Redesigning a Three-Helix Minibinder Against a DUF2004 Domain Protein

Our target today is a DUF2004 domain-containing protein from Acinetobacter, and the sequence shown may be one domain of it.

Target sequence: MKILETEVGILEFNYGWTKPISIDIDFQSFEINLVFEAFDGELVSDQQLNNYKLFKQEQSKYEGSILRLINEYILKESIQNKKFTPTSLVFKRDGSFGLLCDCDWDIDQGVVVILSPNEMVKNQDYFL

Starting binder, our first reference: EEERERYRREIDELVRRMIRLFEEAMEEIREVDDEERRKILRILRLQVKSVIRQLEELYEEYEGDPELRRQIEEDLRELRRLLDRVRELLSEN

A model of the two together, with the target as the first chain:
């Protein structure tokens, strides 16, 4: 099944249940890919949906946390080329979620801003 | 023993589904633009790594079952090759 109607909108199966969404970070708007982790034949779980609804309900606070966490990471790691680009907001089946970003300081791994269960920035392999 | 056979079947199904998704993704990325290709590859990386982690946990859990461990080792080798391929494709621009 390629299309799934949910309380959070119409999702398309594209190696996970996905749809485009918009977020604002540091006064810039980004169109990113919302991803609910799933294999073919699986639906979005109630926990994944509830976590996304919580994200949407508090979106401005999460967007502020994302900016703060990335800036703290850049400072802590002494990163000179500070360009990063949000690409995907991922809700895993274990209840964690985070924002994947491309970044100039690690083209291969990128970073993830983990928002739940604990806030941190790591390379994407840590989360994935 | 009934539980062990259930896990064996579940592992086989999980790995087969991952390989099927990988093959479908490889066909699709040949037909889409570069931005969509990268989106597909990022999601595929997520899924392959998720399966690898699940198998690694099972490997550690079943120290007393050498035959199941051998199956998991073979599956992990295949999945790690898929992961390497995804990483290579992401590096190509």
């Amino acid at each position: 099944m390629k299309i799934l109607e949910t309380e959070v909108g119409i999702l398309e199966f594209n190696y996970g249940w996905t749809k485009p969404i918009s977020i604002d970070i540091d006064f810039q708007s980004f169109e990113i890919n919302l991803v609910f982790e799933a294999f073919d034949g699986e639906l979005v779980s109630d926990q994944q949906l509830n976590n996304y609804k919580l994200f949407k309900q508090e979106q401005s606070k999460y967007e502020g946390s994302i900016l703060r966490l990335i800036n703290e990471y850049i400072l802590k790691e002494s990163i000179q080329n500070k360009k990063f680009t949000p690409t995907s907001l991922v809700f895993k089946r274990d209840g964690s979620f985070g924002l994947l970003c491309d970044c100039d300081w690690d083209i291969d791994q990128g970073v993830v801003v983990i928002l739940s269960p604990n806030e941190m920035v790591k390379n994407q392999d840590y989360f994935l | 023993e009934e539980e062990r056979e259930r896990y064996r079947r579940e592992i086989d199904e999980l790995v087969r589904r991952m390989i099927r998704l990988f093959e479908e993704a490889m066909e699709e990325i040949r037909e889409v633009d570069d931005e969509e290709r990268r989106k597909i590859l990022r999601i595929l990386r997520l899924q392959v790594k998720s399966v690898i982690r699940q198998l690694e946990e099972l490997y550690e859990e079943y120290e007393g079952d050498p035959e199941l461990r051998r199956q998991i080792e073979e599956d992990l080798r295949e999945l790690r090759r898929l992961l390497d391929r995804v990483r290579e494709l992401l590096s190509e621009n």

Everything I say about structure and binding comes from a computer model that predicts the interfaces and scores them; none of it is a laboratory measurement.

Round one changes Gln47, on the binder's second helix, to arginine. After Gln47Arg, the binder is predicted to hold on to the target more loosely than the reference does. In the reference, the side chain of Gln47 hydrogen-bonds to the backbone of the target's Tyr15 and Ala38, and it also rests against the Tyr15 ring. For Arg47 the model offers no placement it trusts, so we can't list new contacts. My inference is that a longer, charged side chain is a poor substitute for a compact, neutral one here. The change is dropped and the reference keeps Gln47.

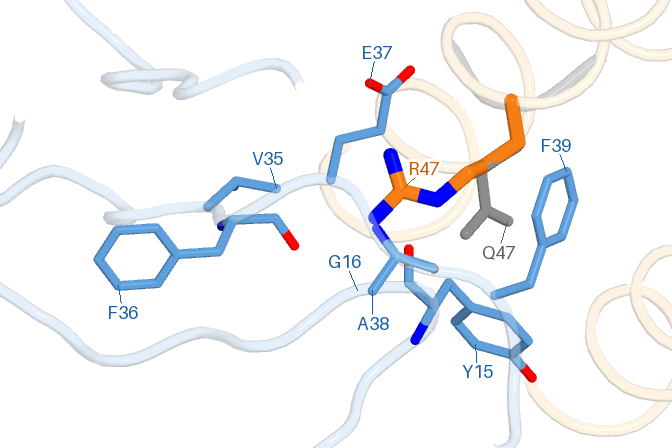
Close-up of Gln47Arg laid onto the earlier design's pose, with the old side chain in gray, the new one in orange, and target residues including Tyr15, Ala38 and Phe39 in blue. Dashes in these pictures mark polar contacts in a single prediction; the text follows the consensus of the predictions, so the two can differ.

Round two goes to Arg53, further along the same helix, and makes it leucine. Against the reference, Arg53Leu likely loses on binding. Arg53 sits by the end of the target chain, where its side chain hydrogen-bonds to the backbone of the target's Leu128 and packs against that residue. It also lies near the target's Lys92, a like charge that should be mildly unfavorable. The position of Leu53 is not predicted with confidence. Leucine removes the charge clash, but it can't hydrogen-bond through its side chain, and that may be what costs it. Arg53 stays in the reference.

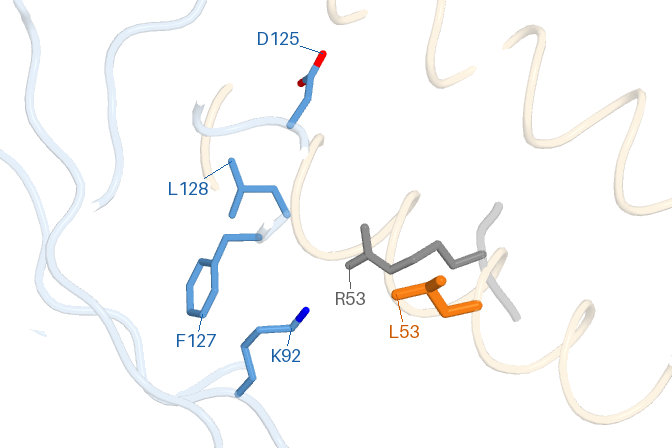
Close-up of Arg53Leu, with the target's Lys92, Asp125, Phe127 and Leu128 drawn.

In round three, Arg42 on the second helix becomes lysine. With Arg42Lys in place, the computed binding to the target is diminished. Arg42 forms a salt bridge with the target's Asp102 and packs on Thr87, both on strands of the target. Lysine keeps the positive charge, so you might expect it to stand in, yet the model can't settle on where Lys42 goes. A plausible reading is that charge alone isn't enough, and that arginine's broader, flatter head group suits this spot better. The reference still carries Arg42.

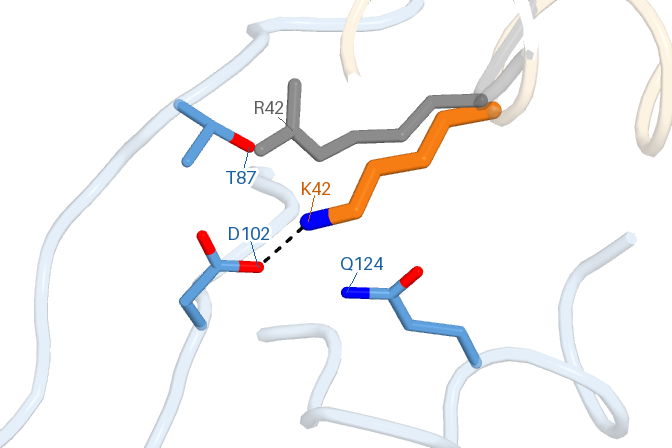
Close-up of Arg42Lys, with the target's Thr87, Asp102 and Gln124 drawn.

Round four takes Ile43, next door, to arginine. In comparison to the reference, the binder carrying Ile43Arg shows a predicted loss of affinity for the target. Ile43 is a greasy side chain packed on the target's Tyr15 and Val35. Arg43 has no reliably predicted position, so what it touches is unknown. The likely trouble is simple: a long, charged group is being asked to fill a place where an aliphatic one sat against an aromatic ring and a valine. We go on with Ile43.

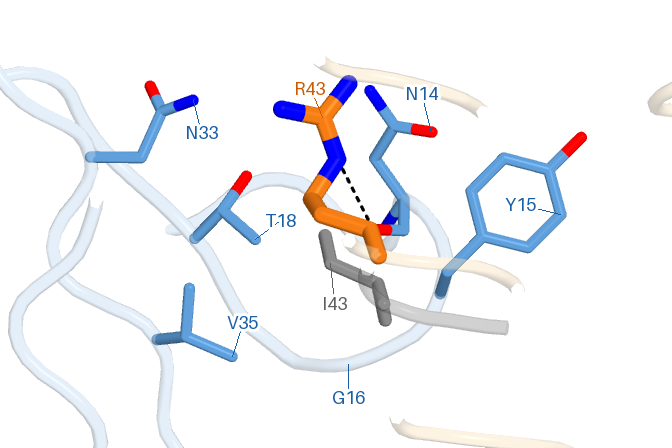
Close-up of Ile43Arg, with target residues including Asn14, Tyr15, Asn33 and Val35 drawn.

Round five changes Leu46, in the middle of the second helix, to isoleucine. Consider Leu46Ile, which tends to improve binding, according to the model. Leu46 packs on the target's Glu37, Val90 and Leu128. Ile46 keeps Val90 and Leu128 but trades Glu37 for Leu100, so its neighbors are now all hydrophobic. That better match of greasy with greasy may account for the gain, from a change that only moves a methyl group. Nearby, the binder's Glu28 now packs on the target's Tyr15, while Gln47 gives up its packing there. This one is carried forward, so the reference now has Ile46.

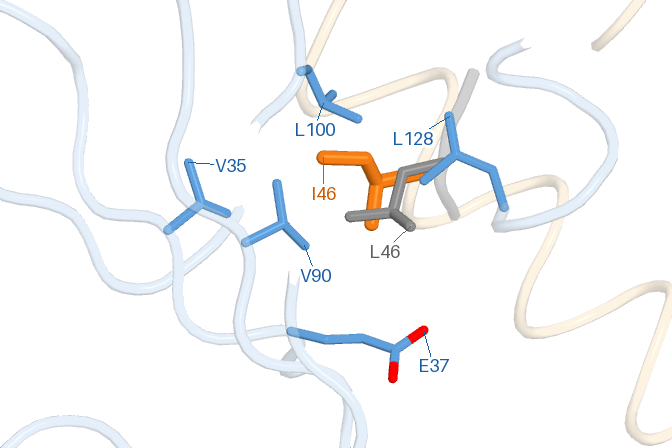
Close-up of Leu46Ile, with the target's Val35, Glu37, Val90, Leu100 and Leu128 drawn.

Round six makes two changes at once, Ile43Ser and Arg53Glu. All told, the double variant is predicted to bind the target more weakly. Ser43 still touches the target's Tyr15, as Ile43 did, but it is smaller and more polar, and so offers less greasy surface. At the other site, Glu53 does what charge would suggest: the near-clash between Arg53 and the target's Lys92 becomes a salt bridge. Elsewhere, the binder's Leu44 and Gln47 pick up Tyr15, Ser50 hydrogen-bonds to the target's Arg93, and Glu28 loses its packing on Tyr15. So several contacts are gained and the result is still worse. The smaller side chain at 43 may be to blame, but the two changes came together and can't be separated. Neither is kept.

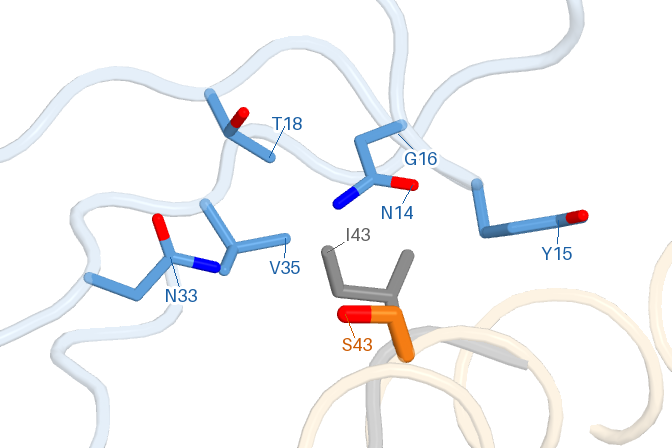
Close-up of Ile43Ser, with target residues including Asn14, Tyr15, Asn33 and Val35 drawn.

Round seven changes Val51, on the second helix, to tryptophan. After Val51Trp, the binder is expected to hold on to the target more loosely than the reference does. Val51 packs on the target's Phe39, and so does Trp51, so the direct contact survives. What shifts is the surroundings. The binder's Gln47 loses its packing on Phe39 and Glu28 loses its packing on Tyr15, while Leu21 reaches Asp40, Leu44 reaches Tyr15, and the backbone of Ala25 hydrogen-bonds to Tyr15. Tryptophan is far bulkier than valine, and perhaps it unsettles the neighbors more than its ring repays. Val51 remains.

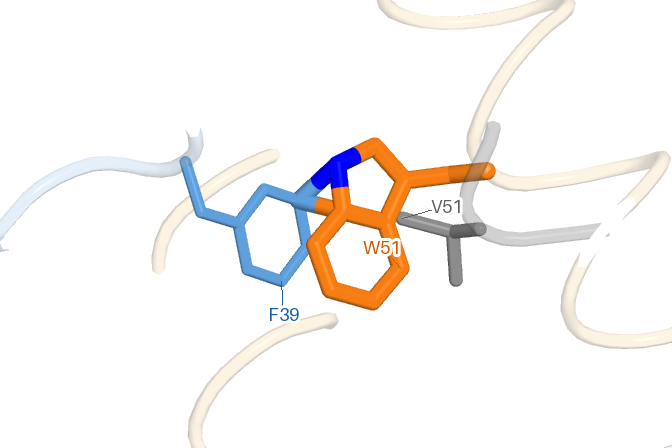
Close-up of Val51Trp, with the target's Phe39 drawn.

Round eight returns to Arg53, this time with isoleucine. Against the reference, Arg53Ile likely loses on binding, and by a wide margin. This is a puzzling one. In the current reference, the only thing noted for Arg53 is its closeness to the target's Lys92, positive beside positive, so removing the charge ought to help if anything. Instead the model loses confidence in where Ile53 sits. The contacts don't explain so large a drop. What we can say is that an aliphatic side chain has now been tried here twice, as leucine and as isoleucine, and has done badly both times. Arg53 holds its place.

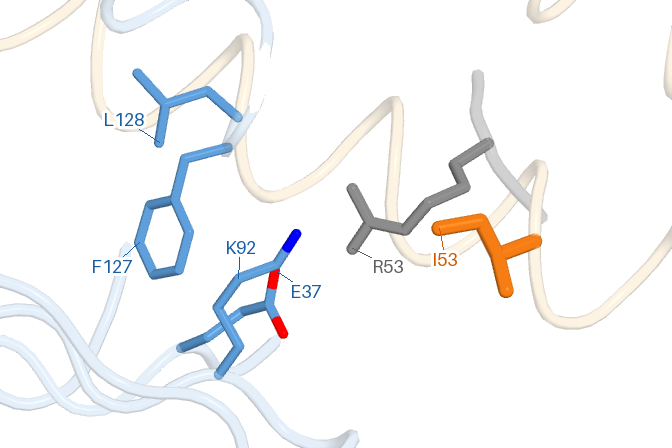
Close-up of Arg53Ile, with the target's Glu37, Lys92, Phe127 and Leu128 drawn.

Round nine moves to the first helix and turns Arg17 into glycine. With Arg17Gly, the predicted binding to the target is diminished. The side chain of Arg17 hydrogen-bonds to the backbone of the target's Asp40, in a loop. Glycine has no side chain to offer, and no dependable position is predicted for it. Glycine is also known to loosen helices, and that may matter here as much as the missing contact. Arg17 is retained.

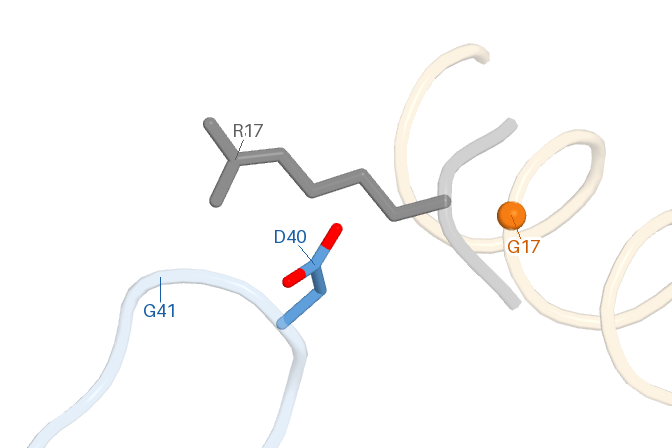
Close-up of Arg17Gly, with the target's Asp40 and Gly41 drawn.

Round ten repeats Arg42Lys, now in the binder that carries Ile46. In comparison to the reference, the binder carrying Arg42Lys shows a predicted loss of affinity for the target. Arg42 again packs on the target's Thr87 and pairs with Asp102, and once more the model has no trusted position for the lysine. The same inference holds: matching the charge does not replace the arginine. Seeing it in two backgrounds makes the preference a little more convincing. Arg42 stays.

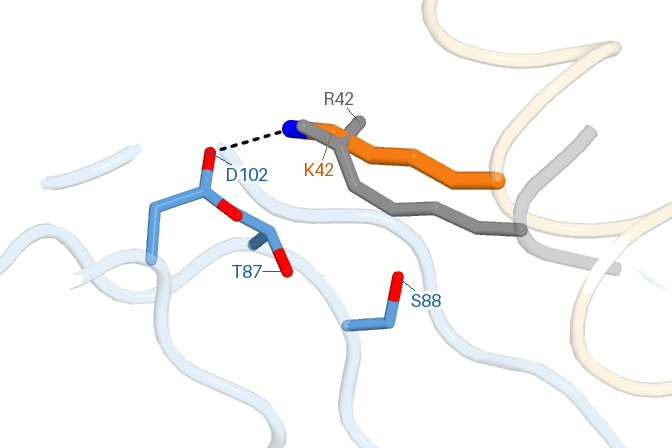
Close-up of Arg42Lys in the Ile46 background, with the target's Thr87, Ser88 and Asp102 drawn.

Round eleven puts glutamate at that same position. Consider Arg42Glu, which tends to worsen binding in the model's estimate. Here the new side chain is placed, and we can see the problem. The salt bridge to the target's Asp102 is gone, and Glu42 sits near that aspartate with the same negative charge. The packing on Thr87 goes too. Away from the site, the binder's Gln47 gains packing on Tyr15 as Glu28 loses it. Repulsion in place of attraction is the likely reason. The reference is unchanged.

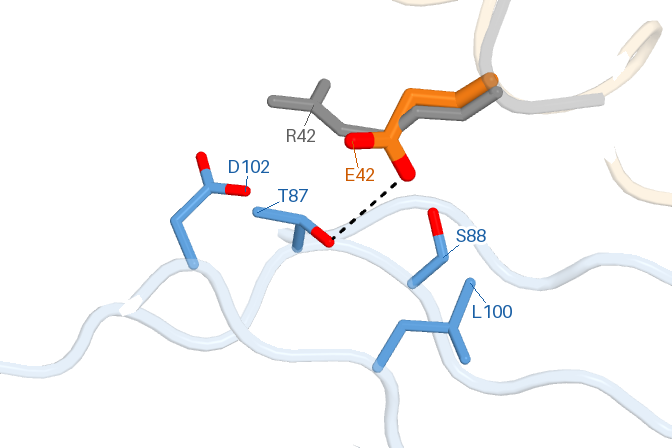
Close-up of Arg42Glu, with the target's Thr87, Ser88, Leu100 and Asp102 drawn.

Round twelve changes Leu21, on the first helix, to phenylalanine. All told, the Leu21Phe variant is predicted to bind the target more weakly. Leu21 packs on the target's Phe13 and Tyr15, whereas Phe21 keeps only Tyr15. Further off, the binder's Ile46 loses Val90 and Glu28 loses Tyr15, though Gln47 gains Tyr15. An extra aromatic ring beside aromatic residues sounds attractive, but the larger side chain may simply fit less well. Leu21 is kept.

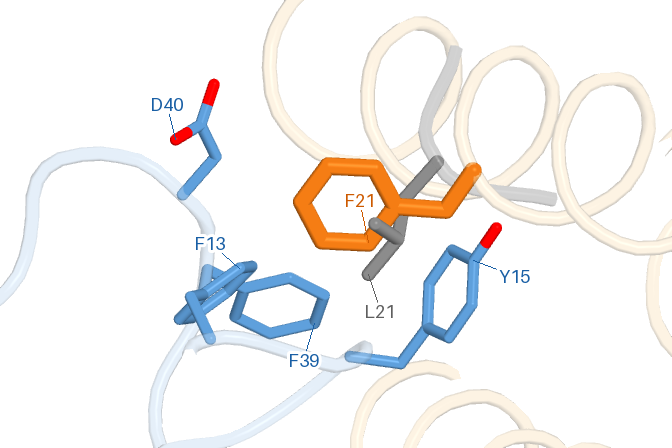
Close-up of Leu21Phe, with the target's Phe13, Tyr15, Phe39 and Asp40 drawn.

Round thirteen tests glutamate at position 46. After Ile46Glu, the binder is predicted to hold on to the target far more loosely than the reference does. Ile46 lies against the target's Val90, Leu100 and Leu128, all hydrophobic. The model can't place Glu46 with any assurance. Putting a negative charge into greasy surroundings is costly, because the charge gives up water and gets little back, and that is the probable cause. Ile46 remains in the reference.

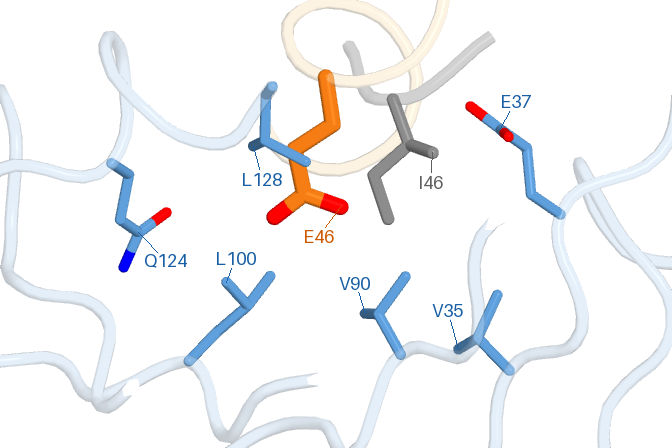
Close-up of Ile46Glu, with target residues including Val90, Leu100, Gln124 and Leu128 drawn.

Round fourteen shortens an acid on the first helix, Glu28 to aspartate. Against the reference, Glu28Asp likely wins on binding. Glu28 hydrogen-bonds to the target's Tyr15 and packs on it, and Asp28 does exactly the same. The negative charge is kept and the side chain is one carbon shorter. The contact pattern, then, doesn't explain the improvement; a shorter side chain may have less freedom to lose on binding, but that is only a guess. Asp28 joins Ile46 in the reference.

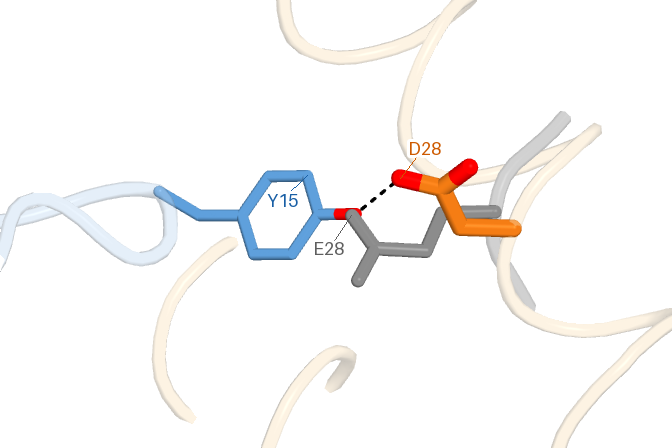
Close-up of Glu28Asp, with the target's Tyr15 drawn.

Round fifteen changes two neighbors together, Ile46Tyr and Gln47Ile. With both in place, the computed binding to the target is severely diminished. In the reference, Ile46 packs on the target's Val35, Val90 and Leu128. Beside it, the side chain of Gln47 hydrogen-bonds to the backbone of Tyr15 and Ala38 and packs on Phe39. Neither new residue is placed confidently. Tyrosine is bulkier and brings a polar hydroxyl to a greasy site, while isoleucine can't make glutamine's hydrogen bonds. Either could do the damage, and this round can't tell us which. Both are discarded.

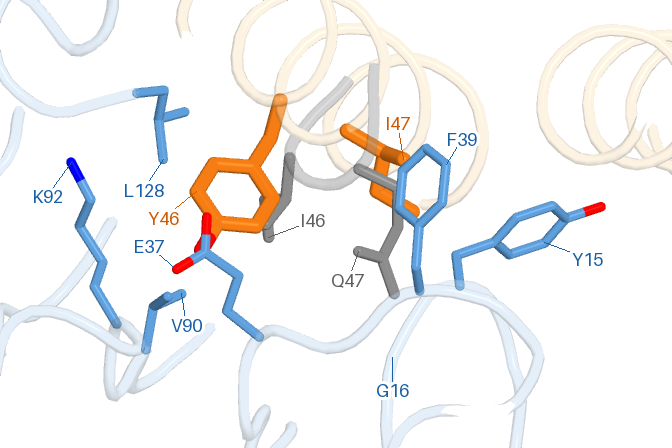
Close-up of Ile46Tyr and Gln47Ile, with target residues including Tyr15, Phe39, Val90 and Leu128 drawn.

Round sixteen is another pair, Arg17Asn and Ile43Val. In comparison to the reference, the binder carrying both shows a predicted gain in affinity for the target. Arg17 now makes only marginal contact with the target's Phe39, Gly41 and Glu42, and Asn17 makes no lasting contact at all. Val43 packs on Tyr15, as Ile43 did, and also on Val35. In addition, the binder's Arg20 forms a salt bridge with the target's Asp40 and Lys39 packs on Asn33, while Lys49 loses a hydrogen bond to the backbone of Asp125. Valine's slimmer, still greasy side chain may help, but the pair can't be split. Both changes are carried forward.

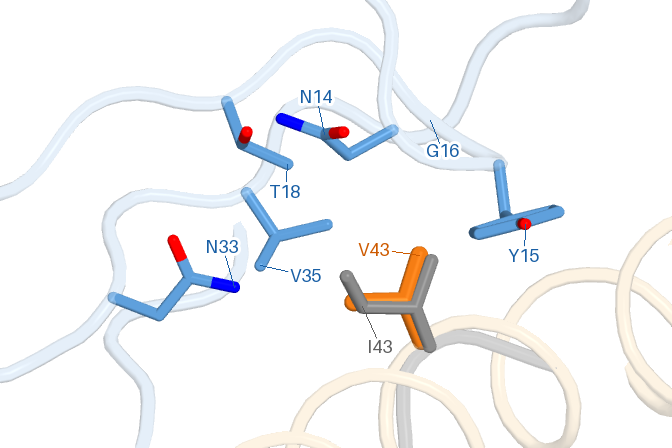
Close-up of Ile43Val, with target residues including Asn14, Tyr15, Asn33 and Val35 drawn.

Round seventeen pairs Glu24Asn, on the first helix, with Val43Asn. Consider this double change, which tends to worsen binding, as the model sees it. Glu24 only grazes the target's Tyr15; Asn24 hydrogen-bonds to it through its own backbone. Asn43 still packs on Tyr15 and Val35, and its side chain adds a hydrogen bond to the backbone of Asn14. Other gains appear at the binder's Ala25, Glu36 and Ile46. Against them, Asp28 loses its packing on Tyr15, Lys39 its packing on Asn33, and Arg45 its salt bridge with Asp125. A polar group at a largely greasy spot may be part of the cost, though we can't assign it to either change. The reference keeps Glu24 and Val43.

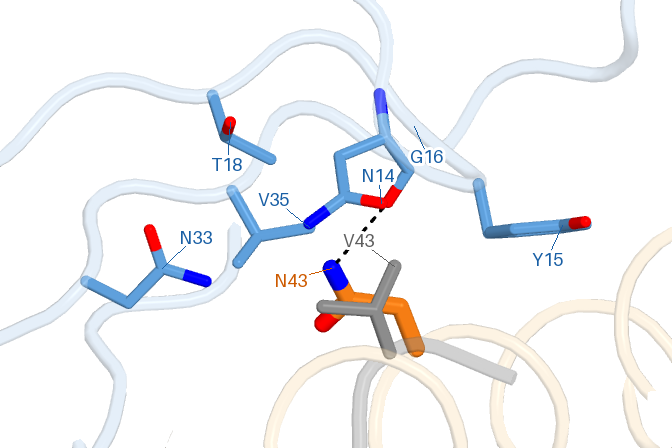
Close-up of Val43Asn, with target residues including Asn14, Tyr15, Asn33 and Val35 drawn.

So the overall best is the binder from round sixteen, carrying Arg17Asn, Glu28Asp, Ile43Val and Leu46Ile. It is predicted to bind far more strongly than the starting design, and its modelled interface is a confident one.

Final binder sequence: EEERERYRREIDELVRNMIRLFEEAMEDIREVDDEERRKILRVLRIQVKSVIRQLEELYEEYEGDPELRRQIEEDLRELRRLLDRVRELLSEN

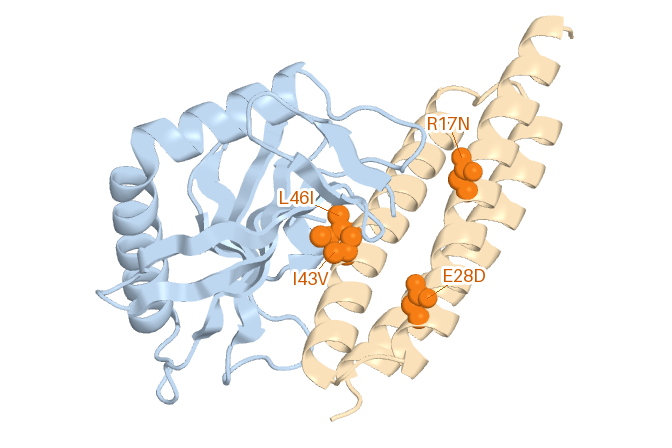
The whole final complex, with the target in pale blue, the binder in pale orange, and the side chains that differ from the start as orange spheres.

What does this target want from a binder? The predictions favor a greasy center on the second helix. Position 46 does best with isoleucine, facing the target's Val35, Val90, Leu100 and Leu128; glutamate there is heavily penalized, and tyrosine fails in company with another change. Position 43, against Tyr15 and Val35, seems to want a modest aliphatic side chain. Arginine alone does worse, and serine and asparagine lose in pairs. Valine's advantage also comes from a pair, so hold it loosely.

Around that center, polar groups need to match their partners. Keep arginine at 42 for the target's Asp102, since neither lysine nor glutamate replaces it. Keep glutamine at 47, where its side chain meets the backbone of Tyr15 and Ala38. Aspartate at 28 is favored over glutamate beside Tyr15. Arg45, Lys49 and Arg87 all pair with the target's Asp125, which suggests a basic patch worth keeping, though none of them was varied.

Near the target's Phe39, leucine at 21 and valine at 51 are preferred to larger aromatics. Arginine at 53 is best left alone, even though its contacts don't fully say why. At 17, avoid glycine; asparagine is acceptable alongside Val43, so a firm contact there seems dispensable. In short, the predictions favor compact greasy side chains in the middle, well-matched polar ones around them, and caution about adding bulk or stray charge.